Fitting a minibinder to a four-helix bundle copper-binding protein

The surface covered by the binder was a mostly helical face of a four-helix bundle copper-binding protein from Halobacillus. It ran from a loop near the N terminus along the following helix and took in a second helical stretch from later in the chain, mixing hydrophobic side chains with polar and charged ones.

The target sequence was: MSVCDPKILVERTNLLKECADAYAYAVEVVSKNSVMAEDISRSCAEVCYQSAEECLSLDHDALAEELYNMCYQYAVLCEKIIGNNKPAYEKAQLKESS

The starting design, a minibinder of 77 residues, was: MSFEEILKEYKKKLEKAKSYEEQIEIAKEGMKLLSDENRRRAKKGDKKAELMLKALVQTMQINPPLMLVVLRHMVAQ

In silico complex, binder last:
């Protein structure tokens, strides 16, 4: 019971919740083939990287390390979604930059 | 079954689990029971149970791997 202080547990799970929410938003934006999909998904990945870094600033216990890994995995998922995305997004990006 | 009794029972269940998939199912069951007990205590005005319920509900709303991580953390006491 002592290691599972509910206030600390809420604060720690909030960090991962922010990652899960960011990923869900990135998925939604990518699925709509928005011209902003890459930029938004990168911002969502940055949210997840930030949350992962906050997990490292916590007391170093097994929960903090596992939360770090899970936040980091969400960041990678946000970036991976861009790579797996629709041709429409890539076409819009290429048209603008070329 | 009290919060503490649930943790003891699910620690044993996790130790006996033979696969990750079985561990995930045990975690889902454990999170449900822990949430129900804390909900019951919270209705009686237990503020610590109220906070624990919030943490458990958030955990269950995110994903099953987190449920397993949190359950393992709690039973490691």
């Amino acid at each position: 019971m002592s290691v599972c202080d509910p206030k600390i547990l809420v604060e720690r799970t909030n960090l991962l919740k922010e990652c899960a929410d960011a990923y869900a938003y990135a998925v939604e934006v990518v699925s709509k083939n928005s011209v902003m999909a890459e930029d938004i998904s990168r911002s969502c990945a940055e949210v997840c990287y930030q949350s992962a870094e906050e997990c490292l600033s916590l007391d170093h216990d097994a929960l903090a390390e596992e939360l770090y890994n899970m936040c980091y995995q969400y960041a990678v998922l946000c970036e991976k979604i861009i790579g797996n995305n629709k041709p429409a997004y890539e076409k819009a990006q290429l048209k603008e930059s070329s | 079954m009290s919060f503490e009794e649930i943790l003891k029972e699910y620690k044993k269940k996790l130790e006996k689990a033979k696969s990750y998939e079985e561990q995930i199912e045990i975690a889902k069951e454990g999170m449900k029971l822990l949430s129900d007990e804390n909900r019951r205590r919270a209705k009686k005005g237990d503020k610590k149970a109220e906070l624990m319920l919030k943490a458990l509900v958030q955990t269950m709303q995110i994903n099953p791997p987190l449920m397993l991580v949190v359950l393992r953390h709690m039973v490691a006491q």

All structures and effects on binding were computed rather than measured, with each outcome reflecting how a structure prediction model rated the interface.

The binder's third helix lay along the target from Cys4 to Lys17, while its fourth reached the target's Leu63, Glu66 and Met70 as well as the N-terminal loop. Each step made one edit to the incumbent, the best design so far, and was judged against it.

Step 1 was F3A, in the binder's first helix, where Phe3 had no consistent contact with the target. The edit was predicted to be harmless, and with no gain the starting design remained the incumbent. Ala3 was likewise out of steady contact, which probably explains the indifference, although the binder's Met52 lost touch with the target's Cys4.

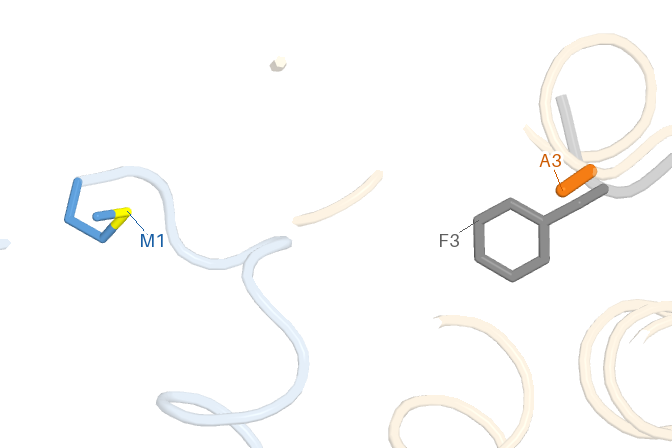
F3A is shown with the old side chain in gray, the new one in orange and the target's Met1 in blue. The close-ups each come from a single predicted structure, whose polar contacts are dashed; the discussion ignores those that don't recur across predictions.

Step 2, I62R, replaced a third-helix isoleucine that rested against the target's Leu16 and Lys17. It came out behind in the prediction and was dropped. The binder could no longer be placed reliably, perhaps because a long, positive side chain was a poor partner for a leucine and a lysine.

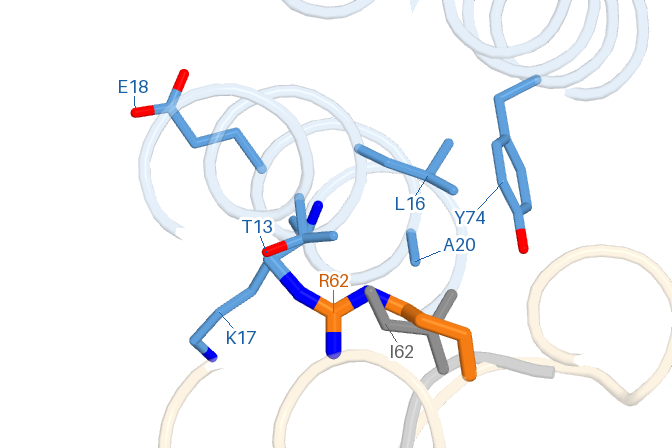
I62R is shown with the target's Thr13, Leu16, Lys17, Ala20 and Tyr74.

In step 3, Q58M changed the third-helix glutamine that hydrogen-bonded to the target's Thr13 and Asn14. The calculation disfavored the edit and gave no dependable arrangement of the complex. Methionine has roughly the reach of glutamine but lacks its amide, so the loss of those bonds was a likely cause.

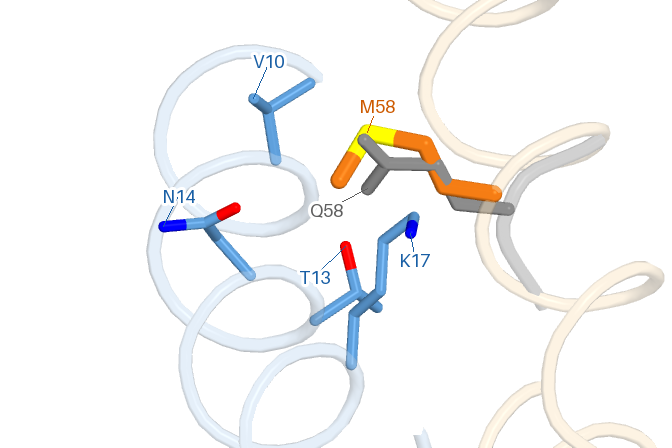
Q58M is shown with the target's Val10, Thr13, Asn14 and Lys17.

Step 4, Q58L, exchanged the same hydrogen-bonding glutamine for leucine. The modelled interface deteriorated, and the binder's position became uncertain. A branched hydrocarbon presumably covered the target's Thr13 and Asn14 without satisfying their polar groups.

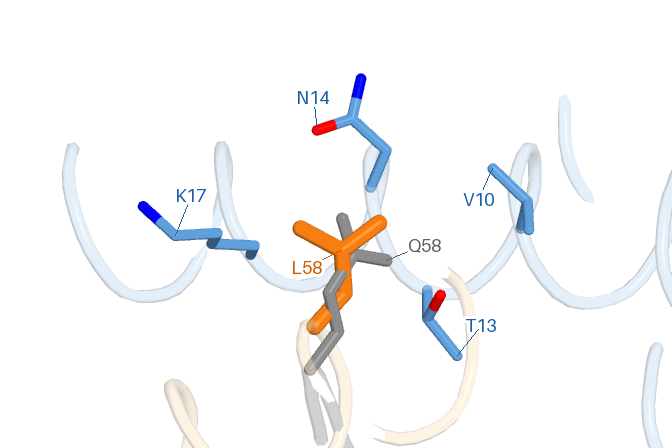
Q58L appears beside the target's Val10, Thr13, Asn14 and Lys17.

Step 5 made Q77N at the binder's C terminus, where Gln77 touched the target's Cys4. The prediction was essentially unchanged, and the incumbent stood. Asn77 lay against the target's Val3 instead, and the binder's Met74 also lost its contact with that cysteine, suggesting that the exact packing at this end mattered little.

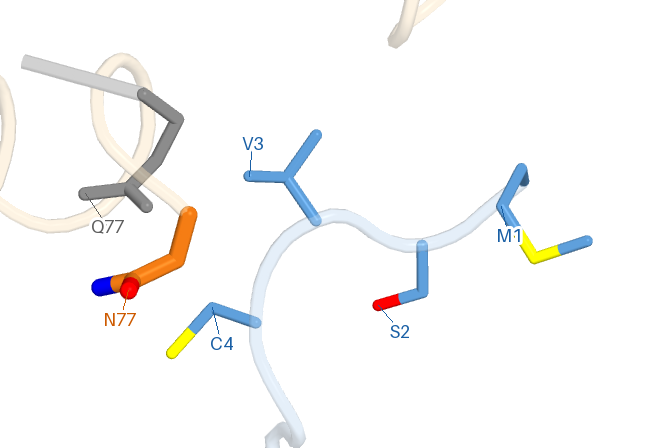
Q77N is shown with the target's Met1, Ser2, Val3 and Cys4.

In step 6, Q58K put an amine in place of the amide that bonded to the target's Thr13 and Asn14. This was predicted to be harmful, and no well-defined complex emerged. Lysine can donate hydrogen bonds but cannot accept them, and its charge may have been unwelcome near the target's Lys17.

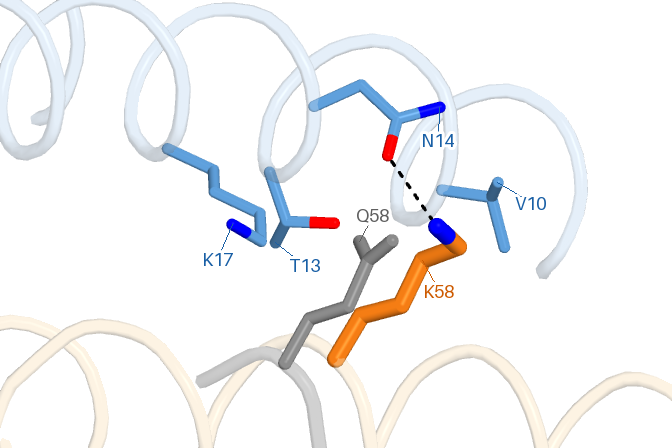
Q58K is drawn among the target's Val10, Thr13, Asn14 and Lys17.

Step 7, H73V, altered a fourth-helix histidine that touched the target's Val3, Asp61 and Leu63. The variant came out level with the incumbent and was not adopted. Val73 kept the contacts with the target's Val3 and Leu63 but not Asp61, so modest hydrophobic packing seemed sufficient here.

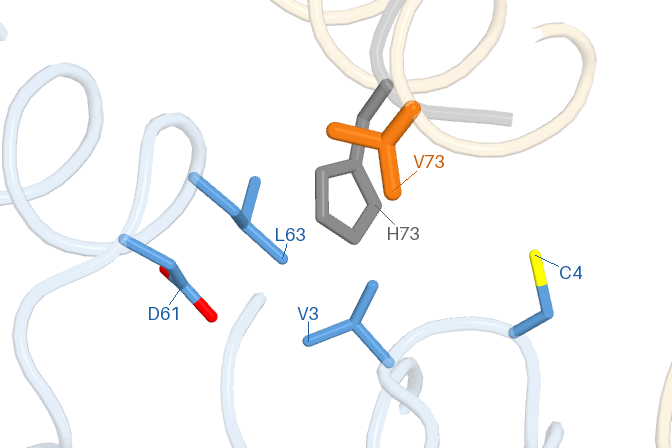
H73V is shown with the target's Val3, Cys4, Asp61 and Leu63.

Step 8 was L51F, at a third-helix leucine lying against the target's Pro6. The edit was disfavored by the calculation. The rigid ring may have fitted awkwardly in this design, but without a trustworthy model of the complex the contacts offered no explanation.

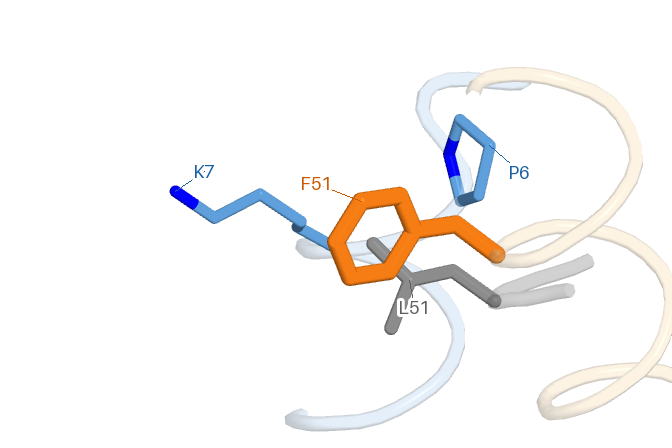
L51F appears beside the target's Pro6 and Lys7.

In step 9, V69N replaced the fourth-helix valine that leaned on the target's Glu66. The variant fell behind in the prediction, with its docking left unresolved. Valine probably packed against the carbon portion of the glutamate, a role for which a polar amide is less suited.

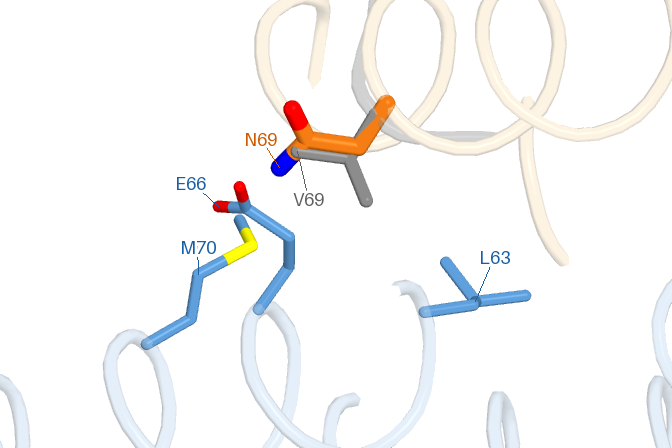
V69N is shown with the target's Leu63, Glu66 and Met70.

Step 10, K48I, changed a third-helix lysine in contact with the target's Pro6. The calculation found little difference, and the starting design stayed in place. Ile48 touched the same proline, which implied that the lysine's charge was dispensable.

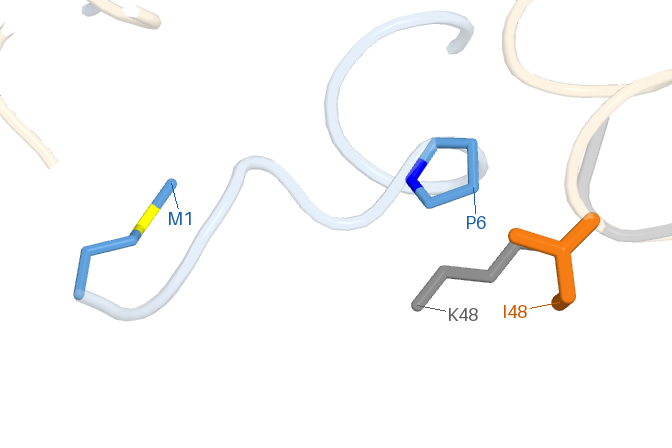
K48I is drawn with the target's Met1 and Pro6.

Step 11, I62E, put an acid where the binder's Ile62 met the target's Leu16 and Lys17. It was predicted to be harmful, and the binder found no reliable seat. Any attraction to the lysine was probably outweighed by the cost of burying a carboxylate against the leucine.

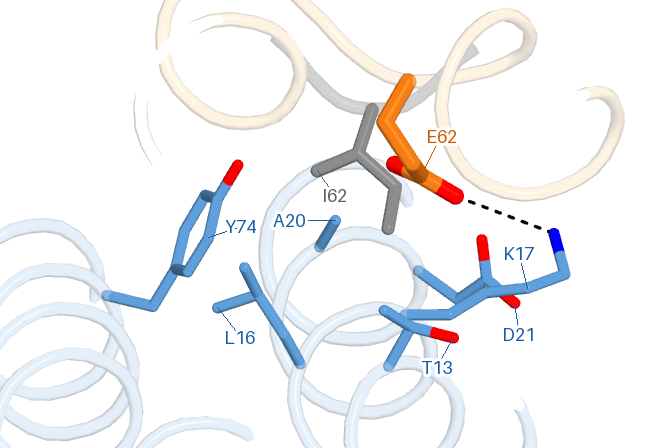
I62E is shown with the target's Leu16, Lys17, Ala20, Asp21 and Tyr74.

Step 12, I62V, shortened that same isoleucine against the target's Leu16 and Lys17 by one carbon. The modelled interface improved, and the variant became the incumbent. Val62 kept both partners and also reached the target's Ala20 and Tyr74. Elsewhere, the binder's Met52 and Gln61 gained contacts with the target's Leu9 and Lys17, respectively, while its Met52 and His73 lost the target's Cys4 and Val3. The binder's Gln58 now touched the target's Asn14 without a hydrogen bond. That a smaller residue reached new partners suggested that the helix had settled more closely at this end.

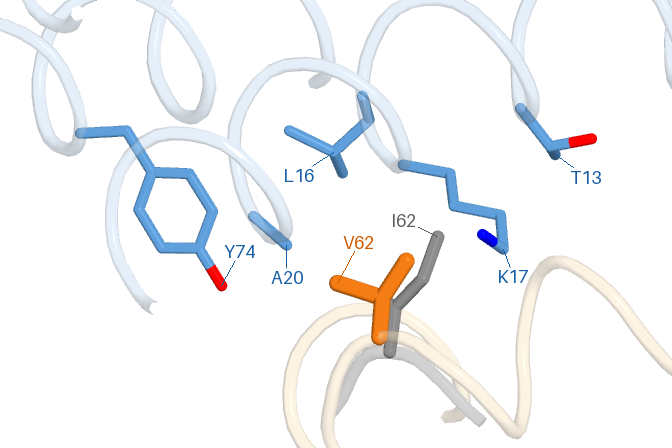
I62V is shown with the target's Thr13, Leu16, Lys17, Ala20 and Tyr74.

In step 13, V62Y placed an aromatic ring where valine sat among the target's Leu16, Lys17, Ala20 and Tyr74. The variant came out far behind in the prediction, with no credible placement, and Val62 was retained. Together with the arginine and glutamate results, this pointed to a site that suited a small, nonpolar side chain.

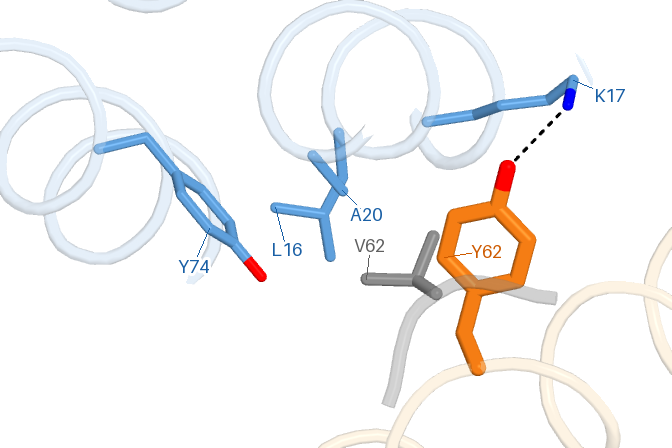
V62Y is drawn among the target's Leu16, Lys17, Ala20 and Tyr74.

Step 14, Q61Y, placed the same ring one position earlier, where the binder's Gln61 touched the target's Lys17. The calculation favored this edit, and it was carried forward with Val62. Tyr61 lay against the target's Lys17 and Asp21 and hydrogen-bonded to the aspartate, while a contact between the binder's His73 and the target's Cys4 was lost. This position apparently had room for a ring to cover the lysine's carbon chain and present a hydroxyl to the acid one turn away.

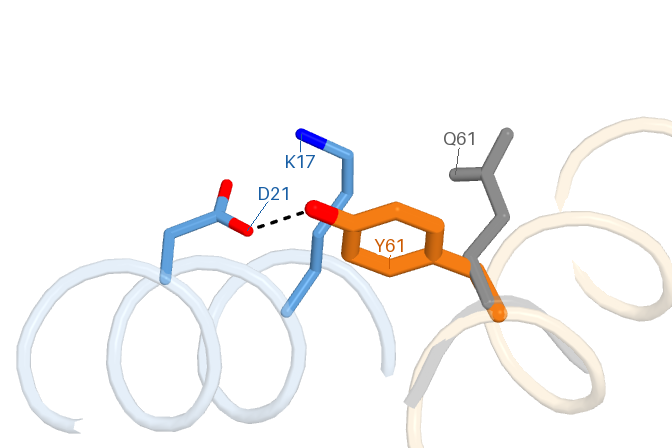
Q61Y appears beside the target's Lys17 and Asp21.

Step 15 was Q58N. In the incumbent, Gln58 hydrogen-bonded to the target's Thr13 and the backbone of its Val10, and touched its Asn14 and Lys17. The edit was predicted to be very helpful, and it joined Tyr61 and Val62 in a new incumbent. Asn58 sat against the target's Thr13 and hydrogen-bonded to both that residue and Asn14, although the binder's Val70 lost contact with the target's Leu9. Unlike methionine, leucine or lysine, asparagine preserved the amide, and its shorter reach probably matched the spacing between the helices once Val62 was present.

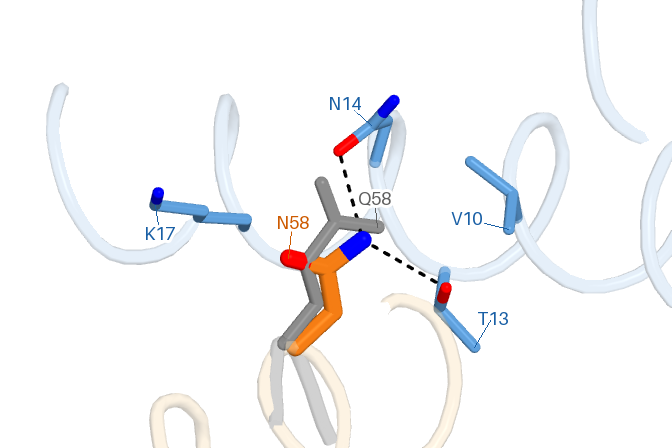
Q58N is shown with the target's Val10, Thr13, Asn14 and Lys17.

Step 16, V62I, restored the original residue where valine contacted the target's Leu16, Lys17, Ala20 and Tyr74. The modelled interface deteriorated sharply, so valine stayed. Ile62 touched only the leucine and lysine, and a contact gained between the binder's Lys48 and the target's Pro6 did not compensate. The penalty exceeded the earlier gain from I62V, possibly because the binder's Asn58 and Tyr61 depended on the fit that valine allowed.

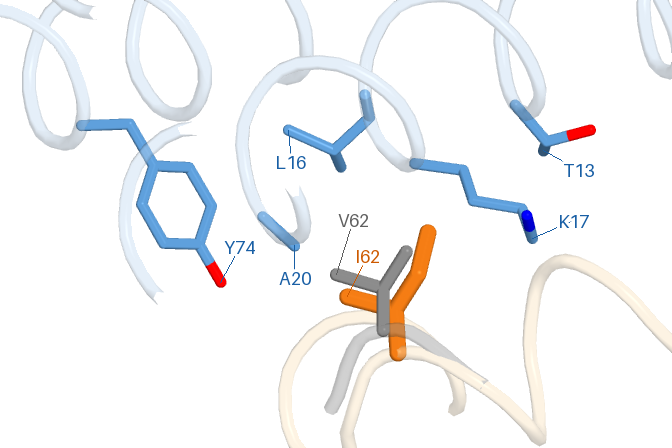
V62I is drawn among the target's Thr13, Leu16, Lys17, Ala20 and Tyr74.

In step 17, V69E replaced the valine resting on the target's Glu66 with a glutamate. The calculation strongly disfavored it and could not settle on a bound arrangement. Repulsion between the acids was a plausible cause, added to the loss of nonpolar packing suspected with asparagine.

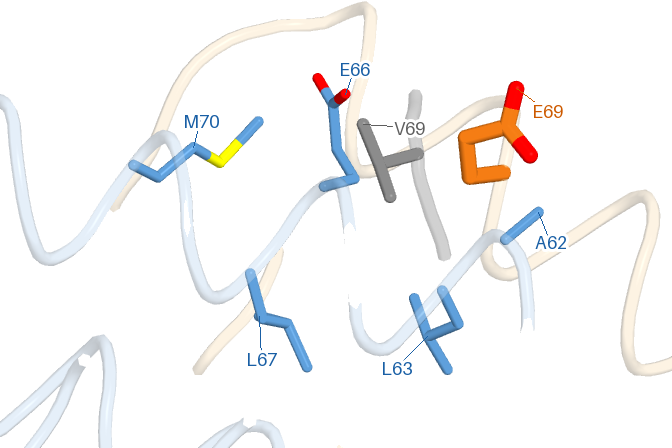
V69E is shown with the target's Leu63, Glu66, Leu67 and Met70.

Step 18, Y61N, exchanged the tyrosine that touched the target's Lys17 and bonded to its Asp21 for a small amide. The edit was predicted to be harmful and was discarded. Asn61 only grazed the lysine, and the binder's Gln77 lost contact with the target's Cys4. Asparagine seemed too short to reach the aspartate or replace the ring's surface.

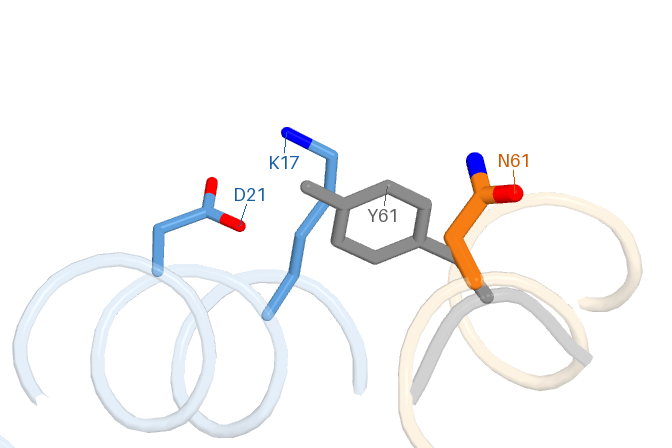
Y61N appears beside the target's Lys17 and Asp21.

Step 19 made L51Y, at a leucine that by then touched the target's Pro6 and Lys7. It was predicted to be harmless but no better, leaving the incumbent in place. Tyr51 kept both contacts and added the target's Val10, while the binder's Met74 lost the target's Cys4. Phenylalanine had fared worse here, but in a different background, so the hydroxyl could not be credited with the difference.

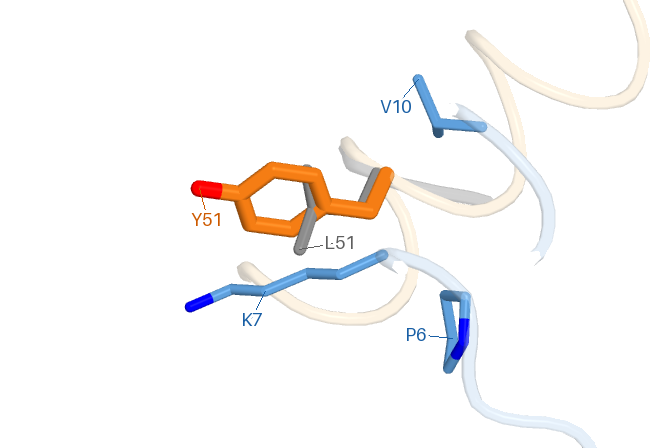
L51Y is shown with the target's Pro6, Lys7 and Val10.

The best design overall carried Q58N/Q61Y/I62V. It came out far ahead of the starting design in the prediction, and its interface was modelled with confidence.

Its sequence was: MSFEEILKEYKKKLEKAKSYEEQIEIAKEGMKLLSDENRRRAKKGDKKAELMLKALVNTMYVNPPLMLVVLRHMVAQ

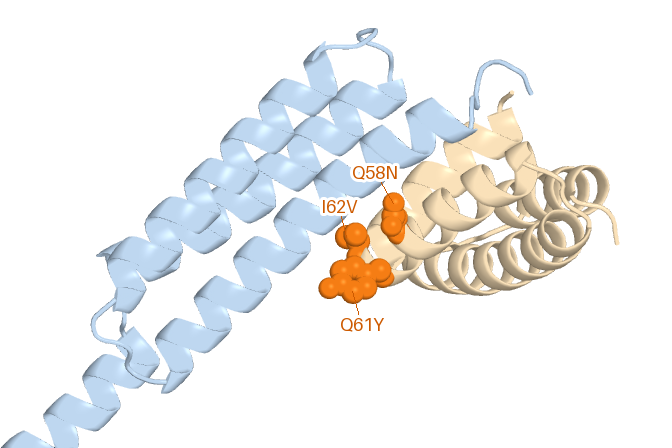
The whole final complex is shown with the target in pale blue, the binder in pale orange and the side chains of Q58N/Q61Y/I62V as orange spheres.

What the predictions favored against this target centered on the binder's third helix. Position 58 called for a short amide to hydrogen-bond to the target's Thr13 and Asn14. Position 61 did best with a tyrosine spanning the target's Lys17 and Asp21, and position 62 with a small hydrophobic valine among the target's Leu16, Lys17, Ala20 and Tyr74. On the fourth helix, position 69 favored nonpolar valine against the target's Glu66. Supporting contacts, never tested by an edit, included the binder's Met52 and Ala55 on the target's Leu9, its Leu66 on the target's Leu16 and Met70, and a hydrogen bond from its Asn63 to the target's Tyr74.

Binder positions 3, 48, 73 and 77 tolerated the edits tried without gaining from them, and aromatic rings at 51 brought no predicted benefit. The calculations argued against hydrophobic or positive replacements for the amide at 58, a short side chain at 61, charge or anything larger than valine at 62, and polar or acidic residues at 69.